Student: How can an antibody grip a patch that mixes arginines, acidic side chains and hydrophobic surface? The target is a YruB-family glutaredoxin-like protein from Methanocella.

Its sequence is: MKKVKIYSQPTCPDCNNVKAYLDRKGVPYEDINVQEDKKAMEEMVRRYGIRVTPVIIIGDRVMVGFNAPKLNKLLSAED

The starting antibody Fv is: VH: QVQLVQSGAEVKKPGASVKVSCKASGYTFTDYSMNWVRQAPGQGLEWMGLINSEGIYTNYAQKLQGRVTMTTDTSTSTAYMELRSLRSDDTAVYYCARLDDTGSLDYWGQGTLVTVSS VL: DIQMTQSPSSLSASVGDRVTITCKASQNIDYWLGWYQQKPGKAPKRLIYSASSLDSGVPSRFSGSGSGTEFTLTISNLQPEDFATYYCQQDYSSPLTFGQGTKLEIK

Tutor: It has to match the charges and cover the nonpolar surface without crowding it. All structures and binding outcomes here are computed, not measured. Antibody residues carry H: or L: for the heavy or light chain, target residues have no prefix, and numbering is sequential along each chain. The template is the best design so far.

Student: H:D101, in CDR-H3, lies against the similarly charged E42. What does H:D101G do?

Tutor: Computed binding goes up, making this the template. Glycine only grazes E42, V45 and R46, and H:L99 loses contact with R46 and G49. Shedding the side chain may ease the loop's fit beside this helix, as well as removing repulsion.

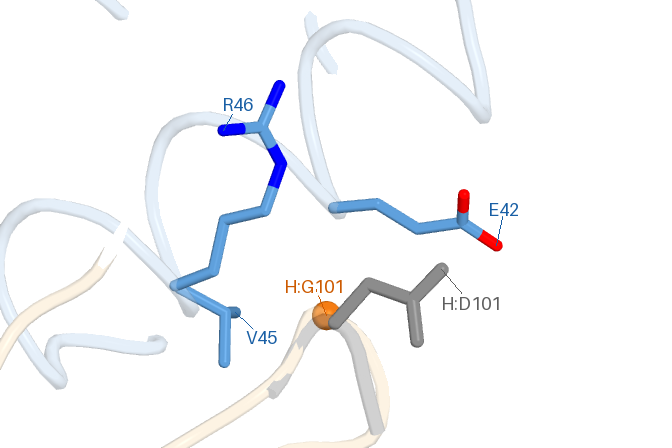
H:D101G near E42, V45 and R46, with the old side chain gray, the new orange and target residues blue. In every panel, a dashed line is a polar contact in that particular model; a bond that most other predictions lack is treated as absent in the text.

Student: What about H:T30I, H:Y57S and H:G101Q together? H:T30 makes a backbone hydrogen bond to R47, H:Y57 covers Y48, I50, V62 and V64, and H:G101 skims the helix.

Tutor: Predicted affinity is far lower, and no reliable pose emerges. Losing the tyrosine's broad hydrophobic contact is one plausible cause among the three replacements.

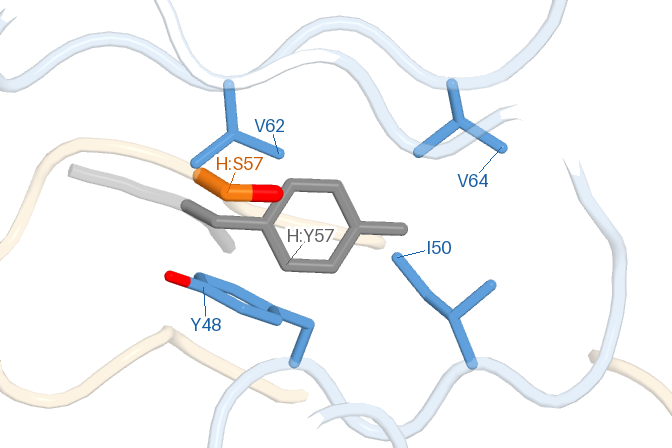
H:Y57S beside Y48, I50, V62 and V64.

Student: H:D31 and H:E54 form salt bridges with R47, while the H:T102 backbone bonds to R51. How do H:D31G, H:E54N and H:T102D fare?

Tutor: They are predicted to diminish binding. Backbone bonds to R46 and R51 survive, but both salt bridges disappear, along with some CDR-H2 packing. Leaving R47 without its acidic partners probably contributes.

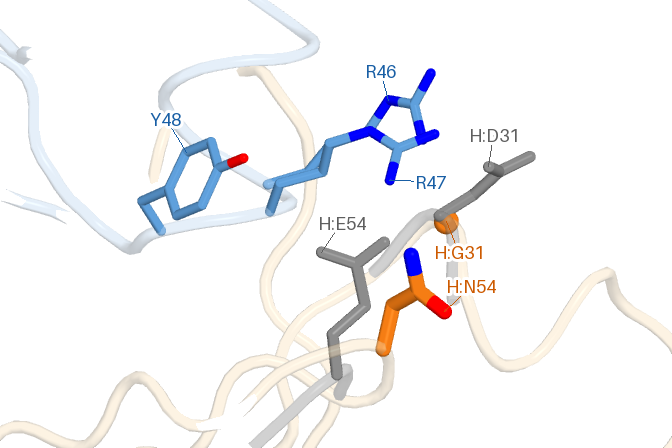
H:D31G and H:E54N near R46, R47 and Y48.

Student: And H:G101S, where glycine just brushes E42, V45 and R46?

Tutor: Computed binding goes down. Serine rests against E42 and H:L99 regains G49, but R47 loses its bonds with H:T30 and H:D31. Even a small, neutral side chain here seems to shift the fit.

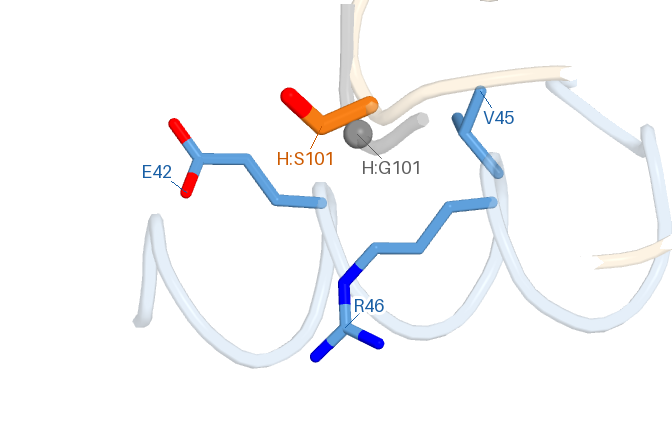
H:G101S beside E42, V45 and R46.

Student: In CDR-H1, H:S33 bonds to the R46 backbone through both its backbone and its hydroxyl. What follows from H:S33A?

Tutor: The replacement is predicted to stabilize the complex, and it joins the template. The bond between backbones stays, while the hydroxyl bond goes and H:Y57 loses Y48. These contacts don't explain the gain.

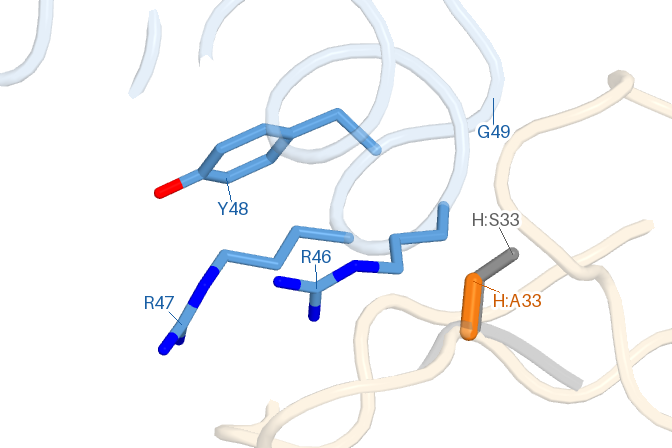
H:S33A near R46, R47, Y48 and G49.

Student: Suppose a design combines H:A33F, H:G101Y and L:Y92W. The alanine bonds to R46, the glycine skims the helix, and L:Y92 grazes R51.

Tutor: Computed binding goes down sharply, with no dependable pose. The larger rings may not fit, though their effects can't be separated.

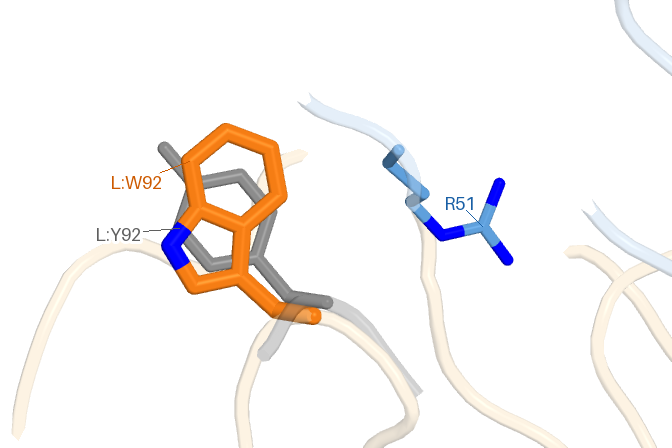
L:Y92W near R51, overlaid on the earlier design's pose.

Student: What if H:G101D restores aspartate where glycine hardly meets the helix?

Tutor: Predicted affinity is lower, although H:Y57 recovers Y48. Aspartate presses on E42 and R46, bringing like charges together again. Since serine also loses to glycine, size or backbone flexibility probably matters alongside charge.

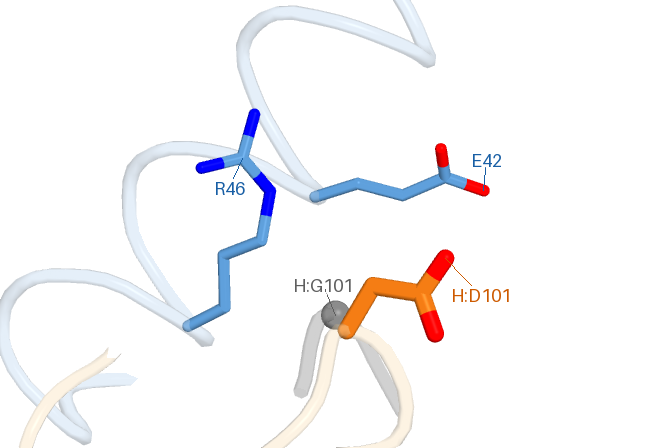
H:G101D beside E42 and R46.

Student: H:I56 contacts D60 and V62, H:G103 grazes V45 and R51, and L:Y92 brushes R51. What do H:I56F, H:G103M and L:Y92K do?

Tutor: Together they are predicted to boost binding, and all enter the template. Phenylalanine adds Y48, methionine lies across V45, G49, I50 and R51, and the lysine's backbone bonds to R51. The added contacts apparently outweigh a lost hydrogen bond from H:N52 to the R47 backbone.

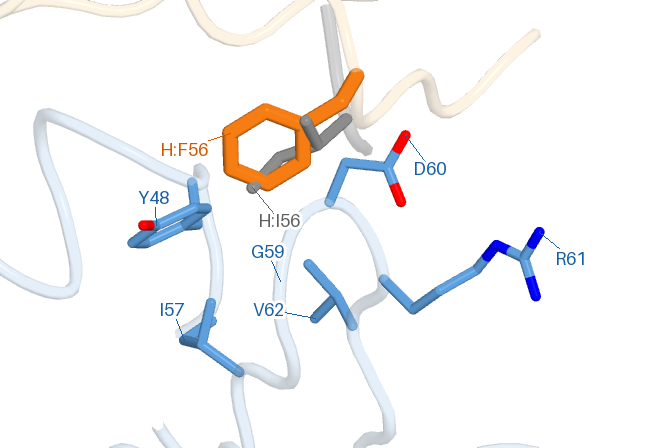
H:I56F near Y48, D60 and V62.

Student: How about H:D31N, H:L99M and H:T102F? H:D31 pairs with R47, H:L99 leans on R46, and the H:T102 backbone bonds to R51.

Tutor: Computed binding is about unchanged, so the template stays. Asparagine trades the salt bridge for a hydrogen bond, methionine meets G49, and phenylalanine adds E42 while keeping the backbone bond. H:M103 loses I50. Gains and losses may cancel.

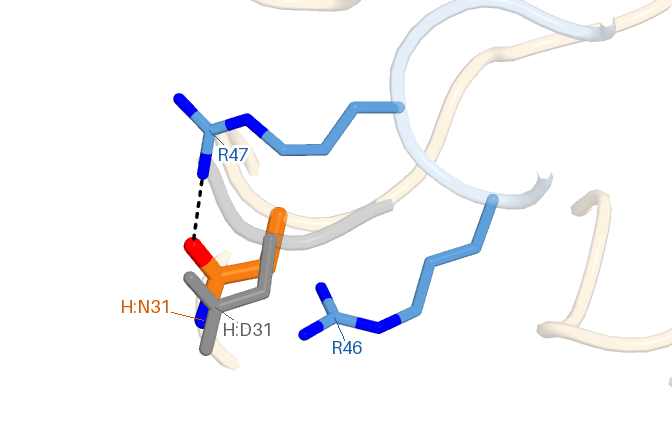
H:D31N beside R46 and R47.

Student: Consider H:A33F, H:F56I and H:M103G. H:A33 bonds to R46, H:F56 covers Y48, D60 and V62, and H:M103 spans V45 and G49 through R51.

Tutor: This design is predicted to destabilize the complex severely, and its pose is uncertain. Both designs containing H:A33F fare badly, suggesting little room there, but removing the methionine could also cost.

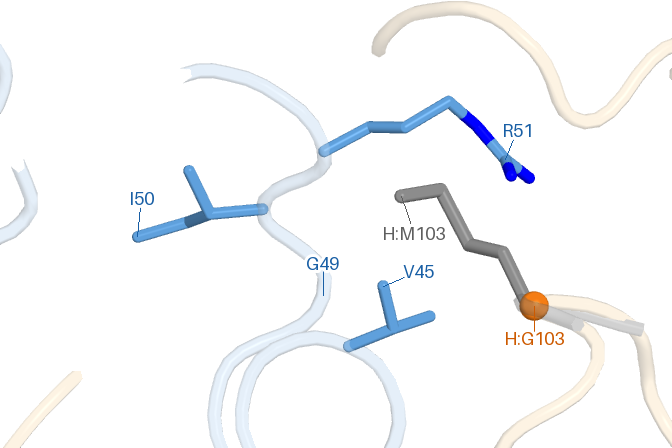
H:M103G near V45, G49, I50 and R51, overlaid on the earlier design's pose.

Student: H:Y32 and H:L99 rest against R46, and H:D100 grazes V45 and R46. What happens with H:Y32L, H:L99R and H:D100Y?

Tutor: Predicted affinity is much lower, without a trustworthy pose. Adding arginine and removing an acid beside R46 may create repulsion, while the packing around it may also suffer.

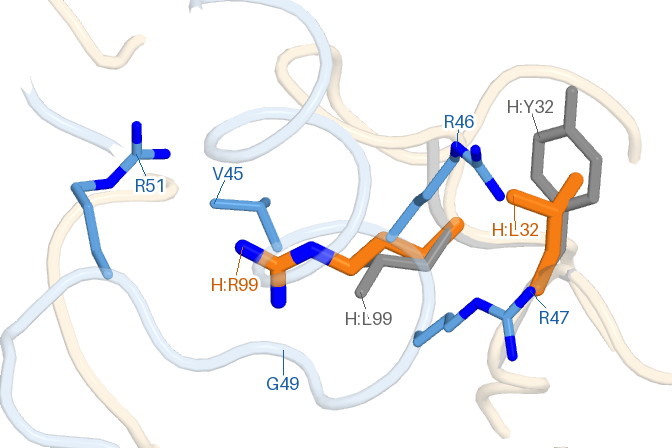
H:L99R and H:Y32L near V45, R46 and R47, overlaid on the earlier design's pose.

Student: In CDR-H2, H:N52 sits against Y48. What does H:N52Y do?

Tutor: Computed binding goes down steeply, and no convincing pose remains. The space that holds asparagine is probably too tight for a ring.

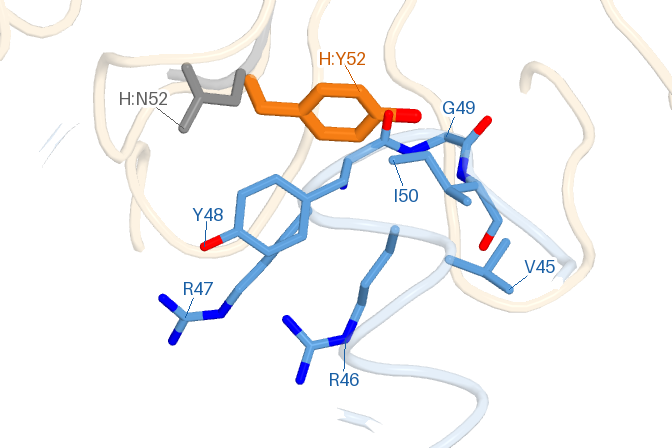
H:N52Y near R47, Y48 and G49, overlaid on the earlier design's pose.

Student: And H:F56I alone, replacing the ring that touches Y48, D60 and V62?

Tutor: Predicted affinity is about the same, and the template keeps phenylalanine. Isoleucine retains D60 and V62, and H:N52 regains its bond to R47. The earlier gain therefore likely comes from H:G103M, L:Y92K or both.

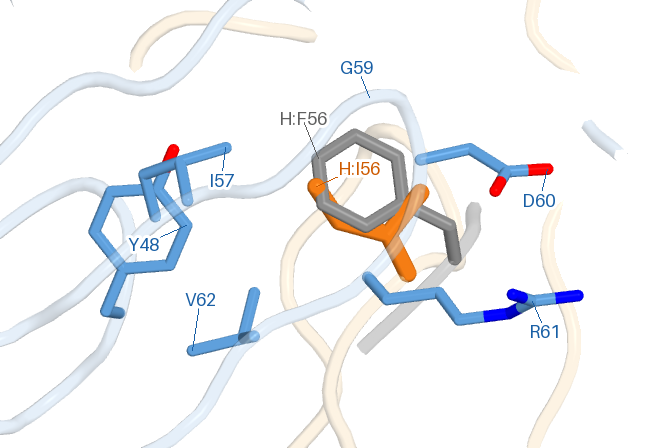
H:F56I beside Y48, D60 and V62.

Student: H:E54 now only brushes R47 and Y48. How does H:E54Y fare?

Tutor: It is predicted to diminish binding greatly, leaving no reliable pose. Such faint contacts don't explain that, though the charge near R47 may matter, or the ring may not fit.

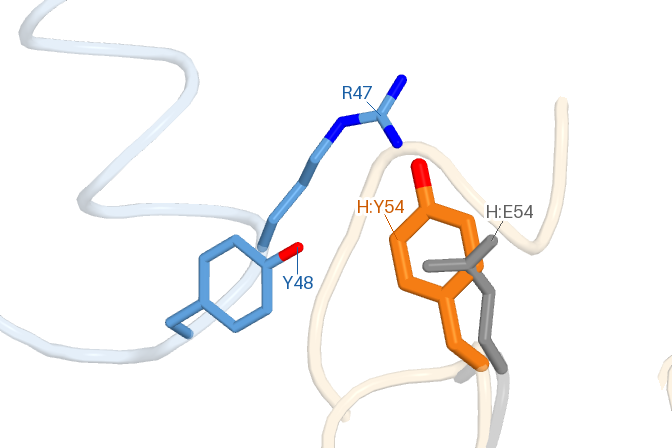
H:E54Y near R47 and Y48, overlaid on the earlier design's pose.

Student: In CDR-H3, H:L99 contacts R46, H:G101 skims the helix, and H:T102 bonds to R51. What about H:L99F, H:G101Y and H:T102K?

Tutor: Computed binding goes far down. Phenylalanine meets V45 and G49, tyrosine touches E42 and V45 and takes over the backbone bond to R51, and lysine finds no steady partner. H:M103 loses V45, G49 and I50, suggesting that the rings displace it.

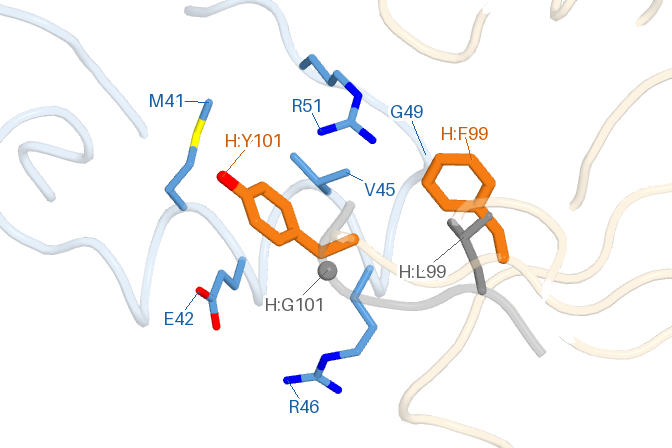
H:G101Y and H:L99F near E42, V45, G49 and R51.

Student: In CDR-L3, L:D91 holds R51 with a salt bridge and a backbone hydrogen bond. What does L:D91W do?

Tutor: It is predicted to destabilize the complex. Tryptophan scarcely reaches G49 and R51, H:T102 loses its bond to R51, and H:M103 loses I50. The aspartate probably positions R51 for its other partners.

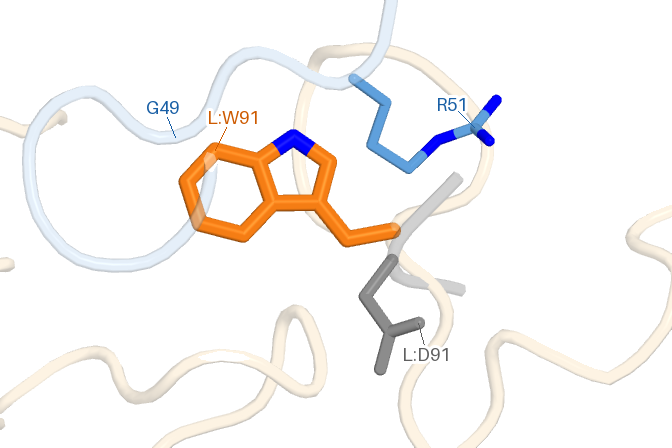
L:D91W beside G49 and R51.

Student: Which design is best overall?

Tutor: The one carrying H:S33A, H:I56F, H:D101G, H:G103M and L:Y92K. Its predicted affinity is far higher than the starting design's, with moderate confidence in the modelled interface.

Its sequence is: VH: QVQLVQSGAEVKKPGASVKVSCKASGYTFTDYAMNWVRQAPGQGLEWMGLINSEGFYTNYAQKLQGRVTMTTDTSTSTAYMELRSLRSDDTAVYYCARLDGTMSLDYWGQGTLVTVSS VL: DIQMTQSPSSLSASVGDRVTITCKASQNIDYWLGWYQQKPGKAPKRLIYSASSLDSGVPSRFSGSGSGTEFTLTISNLQPEDFATYYCQQDKSSPLTFGQGTKLEIK

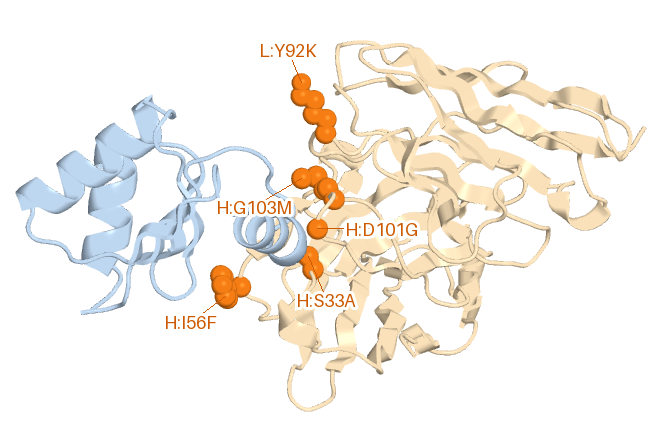
The final complex, with the target pale blue, the antibody pale orange and side chains that differ from the start as orange spheres.

Student: So what does this target want from a binder?

Tutor: The predictions favor partners for its arginines: acidic L:D91 and aromatic L:W32 at R51, an acid or possibly an amide at H:31 for R47, and H:Y32 and H:L99 against R46. Backbone bonds run from H:D31 and H:A33 to R46, and from H:T102 and L:K92 to R51.

They also favor hydrophobic cover, with H:Y57 over Y48, I50 and V62, phenylalanine or isoleucine at H:56, and probably methionine at H:103. Small residues do best at H:33 and H:101, namely alanine and glycine. They disfavor tyrosine at H:52 or H:54, tryptophan at L:91, and, less certainly, bulk at H:33, positive charge beside R46, or removing both acids near R47.